The surface covered by this nanobody was a largely helical patch, with adjoining loops, on a fungal RAVE complex protein Rav1 C-terminal domain-containing protein. It offered aromatic and aliphatic side chains, exposed backbone groups and several charges. Nothing was measured at the bench: all structures and effects on binding were computed.

Target sequence: MERKSIRDQLIQSIGFCPKDAIGWLYAARGFYKLKQFHMVIECVAPALRNERTKREGQHLLAFSLLNTSQPEAAAGAFFKSIGYGNDTDWQPLVELLMDNPKLKLT

Starting nanobody: QLQLVESGGGLVQAGGSMRLSCAASGSISNDQMGWHRQAPGKQRELVAAIQNYQTYYDDSVKGRFTISRDNTKNTVYLQMNSLKVEDTAVYYCARYEVEGYRRKRYWGQGTQVTVSS

Here is the predicted structure of the unmutated complex.
């Protein structure tokens, strides 16, 4: 049985589907504030493809992966987030690696 | 401060099973919870984690260990099956409390698991 698409989940939750990267970023931001981190992960990709939204989008993605027990993906996402200029993301990345010494950054 | 108390550890024969429990002194309903272990001479490492229904397992325990939680009892469990000598370690319960982009970490005192051949 196929999972519901992100569009279907968004329409069910908020009654519409965002049309552009800024709209998707605001949806992800809203889900993050509600601690619905799985919804952030499902809806942030359009924000990652746009230069004006990718910095905050990557930041939201990294923390949402961390907060949903996905430490391997979170480490990679934090590393990319730092590369986009989220310099404060070094602190959660170091903490994550200290708790998970088998994890390696590629 | 929220307290975490692990129990259920002990000595077990290889191939055996054991369930660890981690009782929290307060609500854990919206928090990420996890089990870490530290074998002699090694660094503490994440074994399993849970947030709502999303779970993570280290490759070395996949298919053998199951993490679960009972929010009405503020308790997290680690069911360990098909135990191996290399699973011998002190097992620590961990809780992460999230507020915005800040995470507070809480550790238990640990419980010893010893797997003999």

Residues are numbered sequentially along each chain, not by an antibody scheme. Every replacement was made in the binder, and each variant was built from and compared with the best design so far, the current lead.

## Trial 1: V98D and Y101N

With V98D and Y101N in place, predicted binding was weaker than for the starting design. In CDR3, V98 had rested against target N67 and made a backbone hydrogen bond to K35, while Y101 lay among target Y32, H59, L60 and F63. The variant could not be placed reliably, but two small polar side chains probably offered too little nonpolar surface.

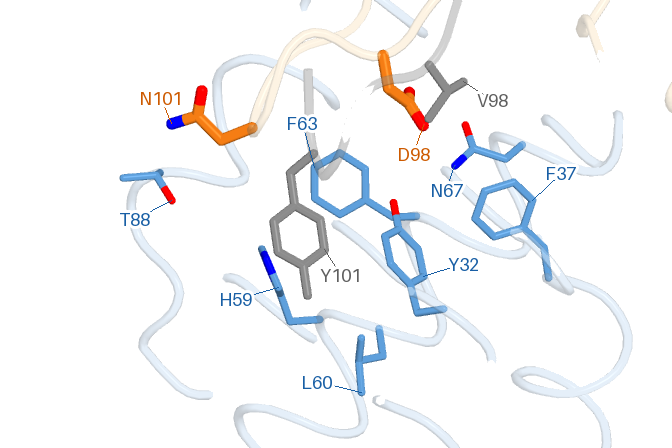
V98D and Y101N overlaid on the earlier pose near target Y32, F63 and N67, with old side chains gray, new ones orange and target residues blue. Dashes in these pictures mark polar contacts in a single prediction; the description keeps to bonds found in a majority of the models.

## Trial 2: Y101H and R103K

In terms of predicted binding, Y101H with R103K was a step backward. Binder R103 had touched target L66 and hydrogen-bonded to N67. No dependable pose emerged, though lysine's lack of a branched guanidinium group or histidine's smaller ring at the target's aromatic patch could explain the loss.

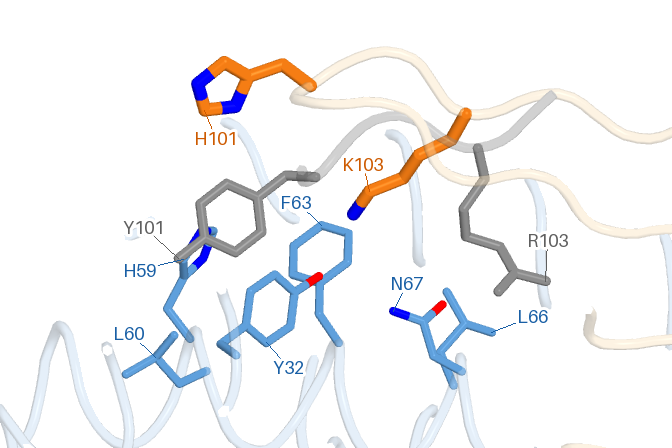
Y101H and R103K overlaid on the earlier pose near target Y32, F63, L66 and N67.

## Trial 3: Q32Y and G100N

Q32Y and G100N together weakened computed binding. Q32, in CDR1, had hydrogen-bonded to target S69 and the backbone of L66, and the G100 backbone, in CDR3, to target Y32. The new arrangement was uncertain. A bulky ring may not have reproduced glutamine's bonds, or CDR3 may have needed glycine's flexibility.

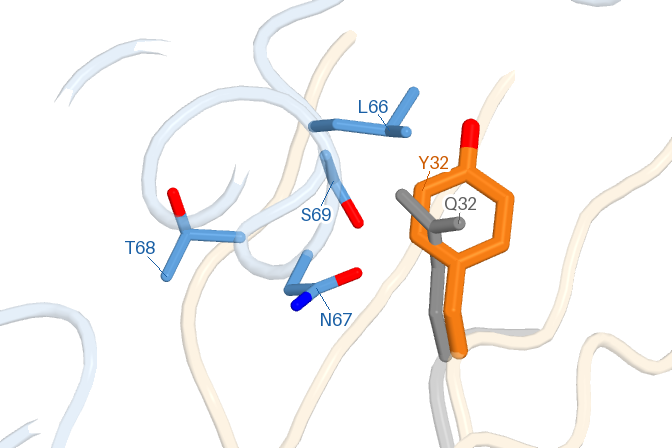
Q32Y overlaid on the earlier pose beside target L66 to S69.

## Trial 4: Q32T and Q54G

By the model's reckoning, the variant with Q32T and Q54G was a weaker binder than the current lead. Its contacts could not be assigned. Threonine may have been too short to bridge target L66 and S69, while glycine removed a CDR2 side chain that had leaned on target T68 and Q70.

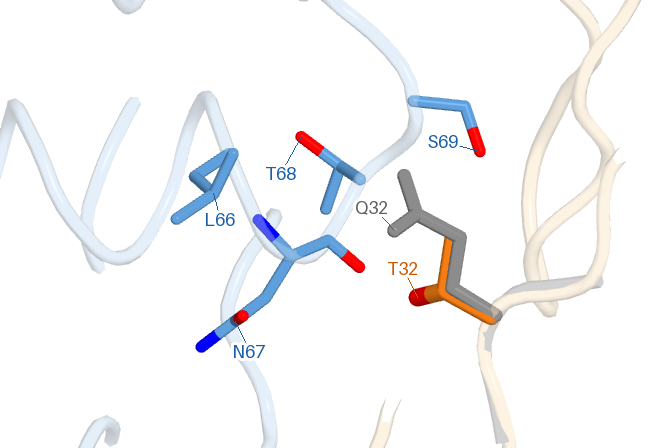
Q32T overlaid on the earlier pose beside target L66 to S69.

## Trial 5: R105Y

With R105Y in place, binding was predicted to be weaker. This CDR3 arginine had formed salt bridges with target E95 and D99. Although the variant had no trustworthy pose, losing a positive charge opposite two acidic residues was a likely cause.

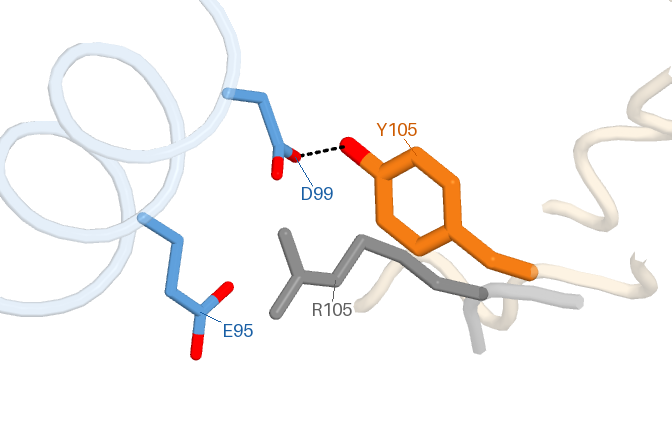
R105Y beside target E95 and D99.

## Trial 6: N30D and Q51S

For modelled binding, N30D with Q51S was an improvement, and this variant became the current lead. Position 30, in CDR1, had no persistent target contact before or after. In CDR2, serine gave up glutamine's contact with target N67 but still touched T68 and kept the backbone hydrogen bond to S69.

Elsewhere, binder Y53 gained packing and a hydrogen bond with target H38, and V98 reached target F37. The loops may have settled more closely, but neither replacement could be credited alone.

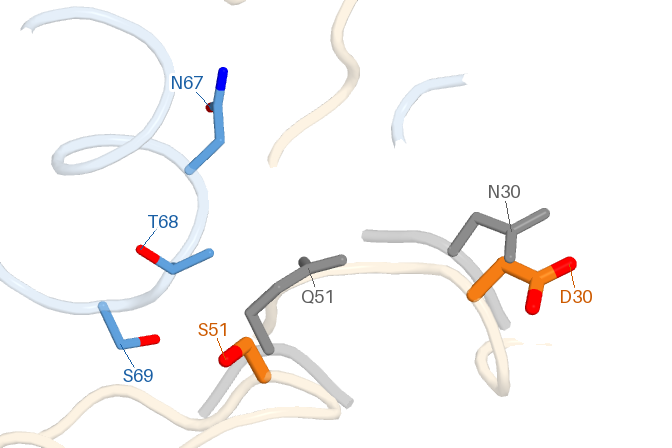
N30D and Q51S, shown with target N67, T68 and S69.

## Trial 7: Y53L

Y53L greatly weakened predicted binding. The CDR2 tyrosine had lain against target H38 and T68 and hydrogen-bonded to H38. Leucine has neither an aromatic ring nor a hydroxyl, so hydrophobicity alone seemed insufficient here, although no reliable structure showed what changed.

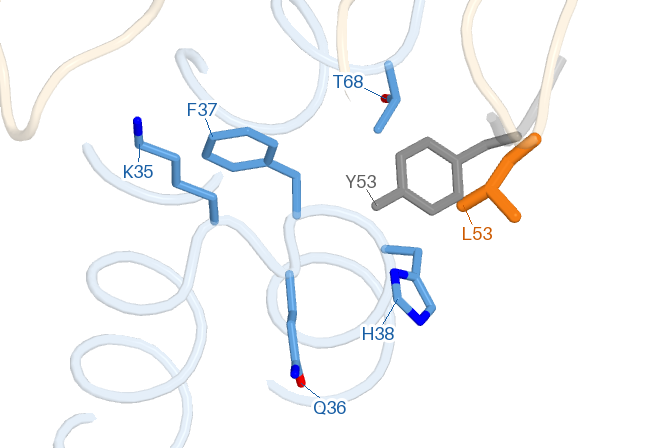
Y53L overlaid on the earlier pose near target F37, H38 and T68.

## Trial 8: S51D and R103Y

The model judged the variant with S51D and R103Y a far weaker binder than the current lead, and left its position unresolved. Aspartate may have introduced a poorly accommodated charge beside target T68, and tyrosine may have been unable to mimic arginine's reach to target L66 and N67.

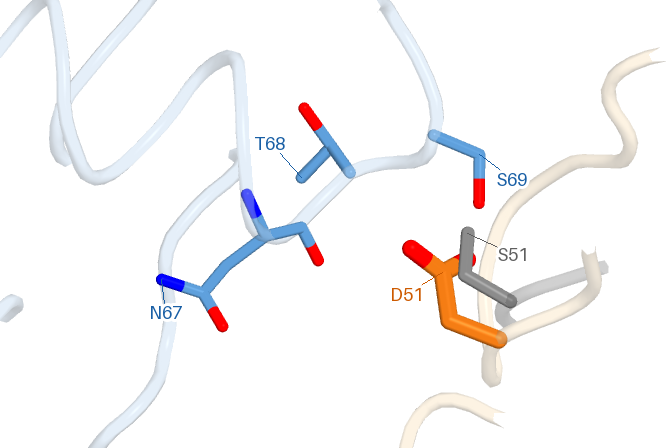
S51D beside target N67, T68 and S69.

## Trial 9: G100I

With G100I in place, computed binding was weaker. The backbone hydrogen bond to target Y32 disappeared, isoleucine found no lasting contact, and binder R103 lost its bond to target N67. Glycine permits backbone angles that a branched residue resists, so the replacement probably reshaped CDR3.

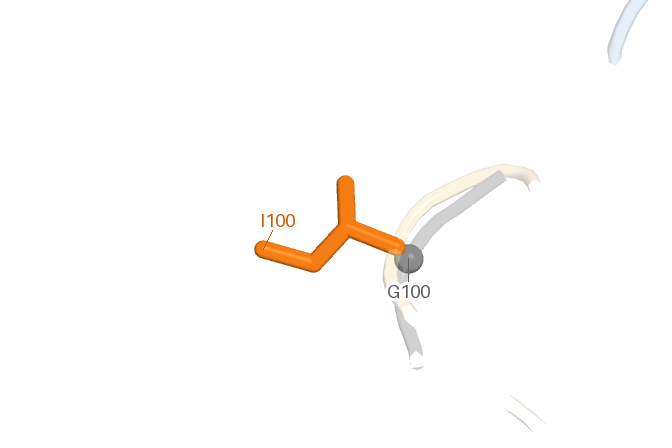
G100I, with no target residue close enough to be drawn.

## Trial 10: D30N and Y53G

In predicted binding, D30N with Y53G was a large step backward. D30 had made no stable target contact, whereas glycine removed the ring that met target H38 and T68. The variant could not be positioned with confidence. Losing tyrosine was the likelier cause, in keeping with Y53L.

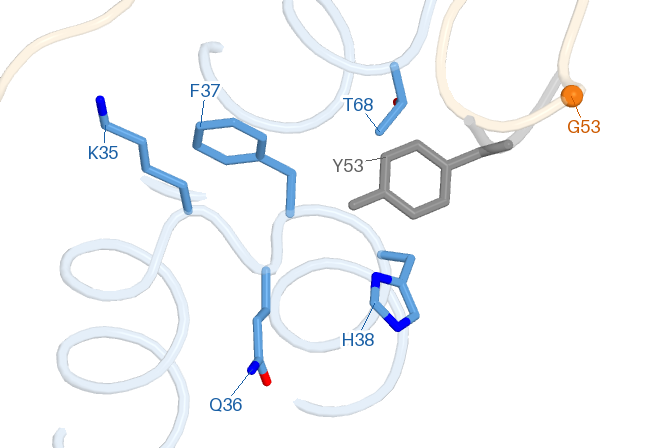
Y53G overlaid on the earlier pose near target F37, H38 and T68.

## Trial 11: Q32S and Q54G

Q32S and Q54G sharply weakened modelled binding. In the current lead, Q32 bonded to target L66 and S69 and touched N67, while Q54 met target Q70. No clear pose resulted. As in trial 4, the shortened side chains may have fallen out of reach of their partners.

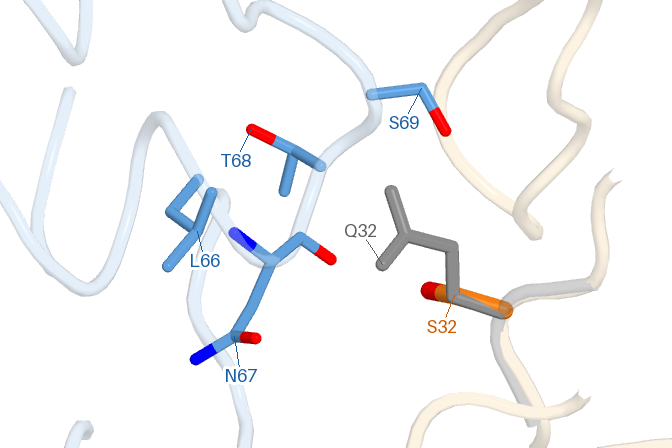
Q32S overlaid on the earlier pose beside target L66 to S69.

## Trial 12: Q54Y and V98M

By the model's estimate, the variant with Q54Y and V98M was about as good a binder as the current lead, which was retained. Tyrosine touched target T68 as well as Q70, and methionine kept valine's contacts while adding target F63. Binder S51 gained a hydrogen bond to the target T68 backbone, but R103 lost its bond to target N67. Gains and losses may have cancelled.

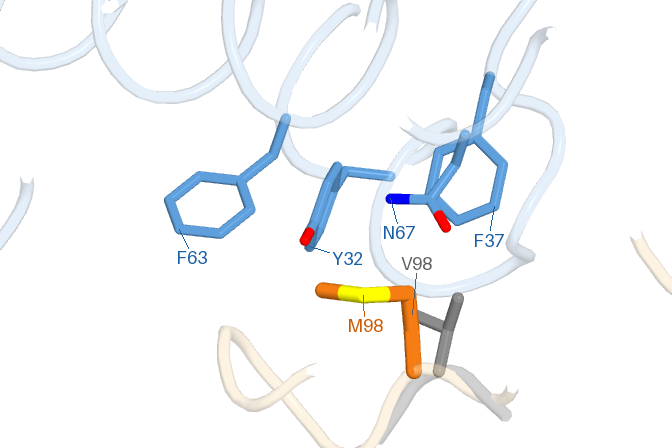
V98M among target Y32, F37, F63 and N67.

## Trial 13: S51A and Q54Y

With S51A and Q54Y in place, predicted binding was far weaker, and the interface was undefined. S51 had rested on target T68, and Q54 on target Q70. Since Q54Y had been tolerated alongside V98M, suspicion fell on the loss of serine's hydroxyl, though S51A was never tested alone.

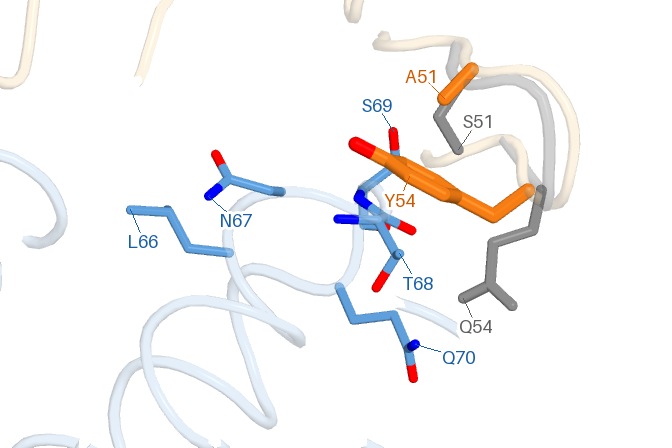
S51A and Q54Y overlaid on the earlier pose beside target L66 to Q70.

## Trial 14: A49G

In terms of computed binding, A49G was a large improvement, and it joined N30D and Q51S in the current lead. This CDR2 position only grazed target S69, whether alanine or glycine. Binder H36 lost contact with target D99, and V98 with target F37, so the contacts did not explain the gain. Removing a methyl group may have relaxed the base of the loop.

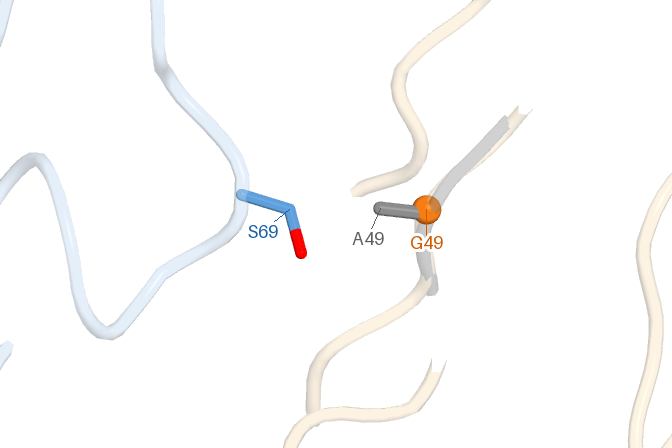
A49G beside target S69.

## Trial 15: Y101W and R105Y

Y101W and R105Y substantially weakened predicted binding. Tryptophan still met target Y32 and L60 but no longer H59 or F63, suggesting that the larger ring fitted less well. At 105, a salt bridge to target D99 gave way to a glancing contact, consistent with trial 5. Binder V98 regained target F37, evidently without compensating.

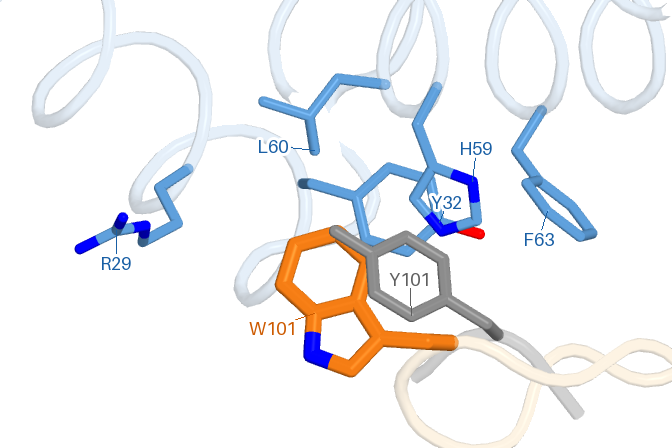
Y101W among target R29, Y32, H59, L60 and F63.

## Trial 16: Q54G and V98P

The model rated the variant with Q54G and V98P a much weaker binder, with no settled pose. Glycine removed the side chain touching target Q70. Proline restricts the backbone and lacks an amide hydrogen, so it may have disrupted the bond from position 98 to target K35.

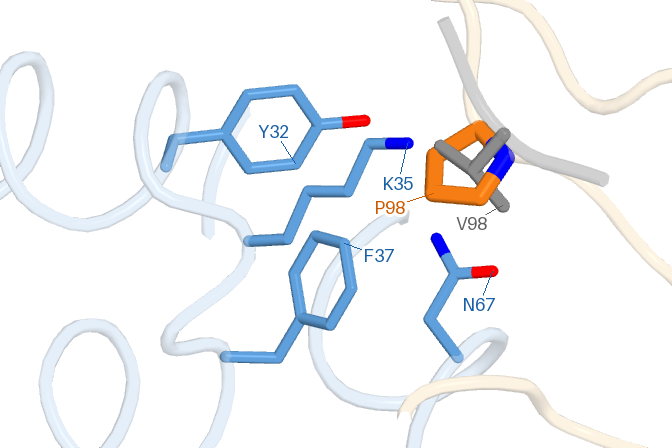
V98P overlaid on the earlier pose near target Y32, K35, F37 and N67.

## Trial 17: I50H and R103L

With I50H and R103L in place, expected binding was far weaker. I50, in CDR2, had only brushed target S69, so histidine there may have disturbed the binder's own packing. Leucine's side chain could not replace arginine's hydrogen bond to target N67. Without a credible pose, both explanations remained tentative.

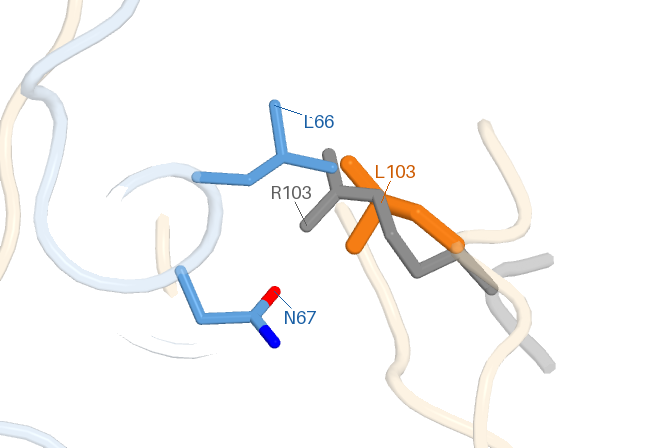
R103L beside target L66 and N67.

## Trial 18: S51Q and Y56N

For predicted binding, S51Q with Y56N was an improvement, and both entered the current lead. The restored glutamine traded serine's hydrogen bond to the target T68 backbone for one to the K35 backbone, and lay against F37 and T68. Also in CDR2, Y56 had covered target S69, P71 and E72; asparagine instead bonded to the T68 backbone and touched S69 and Q70.

The binder shifted. Its framework residues Q43, E45 and L46 gained contacts with target P101, K102 and S69 respectively, while L46 left target D99 and N100, and Q54 left target Q70. Asparagine may have taken over serine's role, freeing glutamine to reach further.

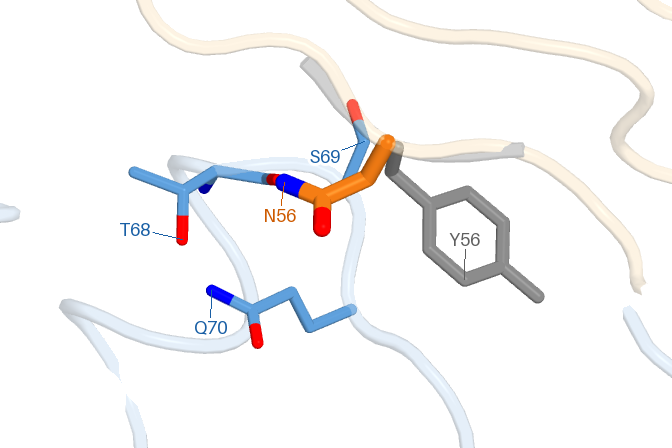
Y56N near target T68, S69 and Q70, with the old binder laid onto the new pose.

## Trial 19: D30I and Q51S

D30I and Q51S greatly weakened computed binding. Position 30 lost its faint contact with target L34 and K35, and serine at 51 bonded to target S69 but no longer reached K35 or F37. The binder shifted again. Despite some new contacts, Q32 lost its bonds to target L66 and S69, and E45 its salt bridge to target K102. Q51S had been part of a gain in trial 6, so either its value depended on its neighbours or D30I did the harm.

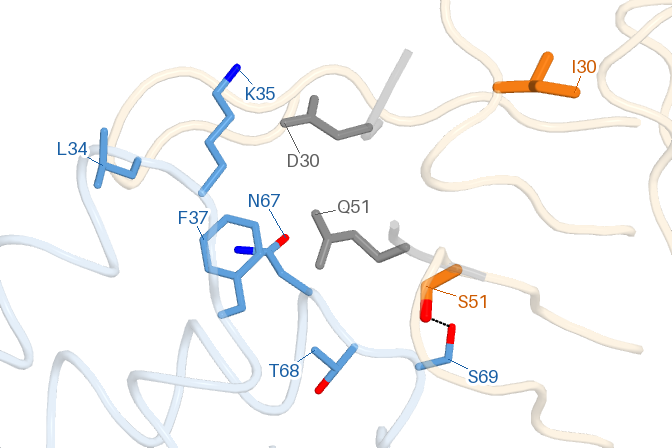
D30I and Q51S near target L34, K35, F37, T68 and S69.

## What the predictions favored

The best design came from trial 18. It differed from the start by N30D, A49G and Y56N, and was predicted to bind far better, with a confidently modelled interface.

Final nanobody: QLQLVESGGGLVQAGGSMRLSCAASGSISDDQMGWHRQAPGKQRELVAGIQNYQTNYDDSVKGRFTISRDNTKNTVYLQMNSLKVEDTAVYYCARYEVEGYRRKRYWGQGTQVTVSS

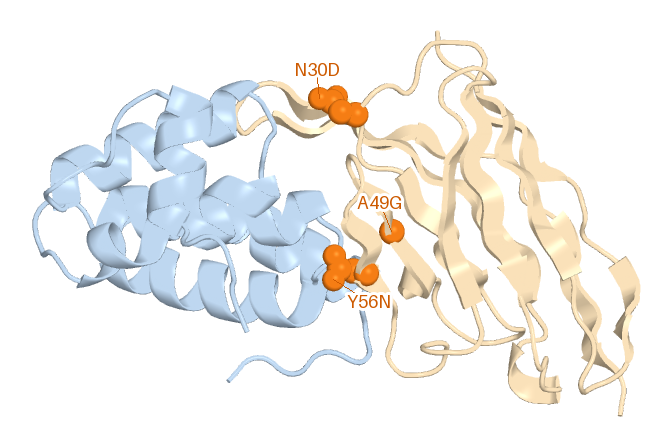
The final complex, with the target pale blue, the binder pale orange and side chains differing from the start as orange spheres.

In CDR3, the predictions favored tyrosine at 101 against target Y32, H59, L60 and F63, a flexible glycine at 100, and a nonpolar residue at 98 with its backbone free to bond to target K35. They also favored arginine at 103 for target L66 and N67, and at 105 for target D99. Binder E45 and D58 paired with target K102, though neither was varied.

In the other loops, they favored amide side chains that reached the target's backbone: Q32 to L66, Q51 to K35 and N56 to T68, the last two in combination. Tyrosine at 53 suited target H38, and glycine was preferred to alanine at 49. The changes to avoid, though many were tested only in pairs, were shortening Q32, reducing Q54 to glycine, replacing Y53 or Y101, stiffening CDR3 and giving up either contacting arginine.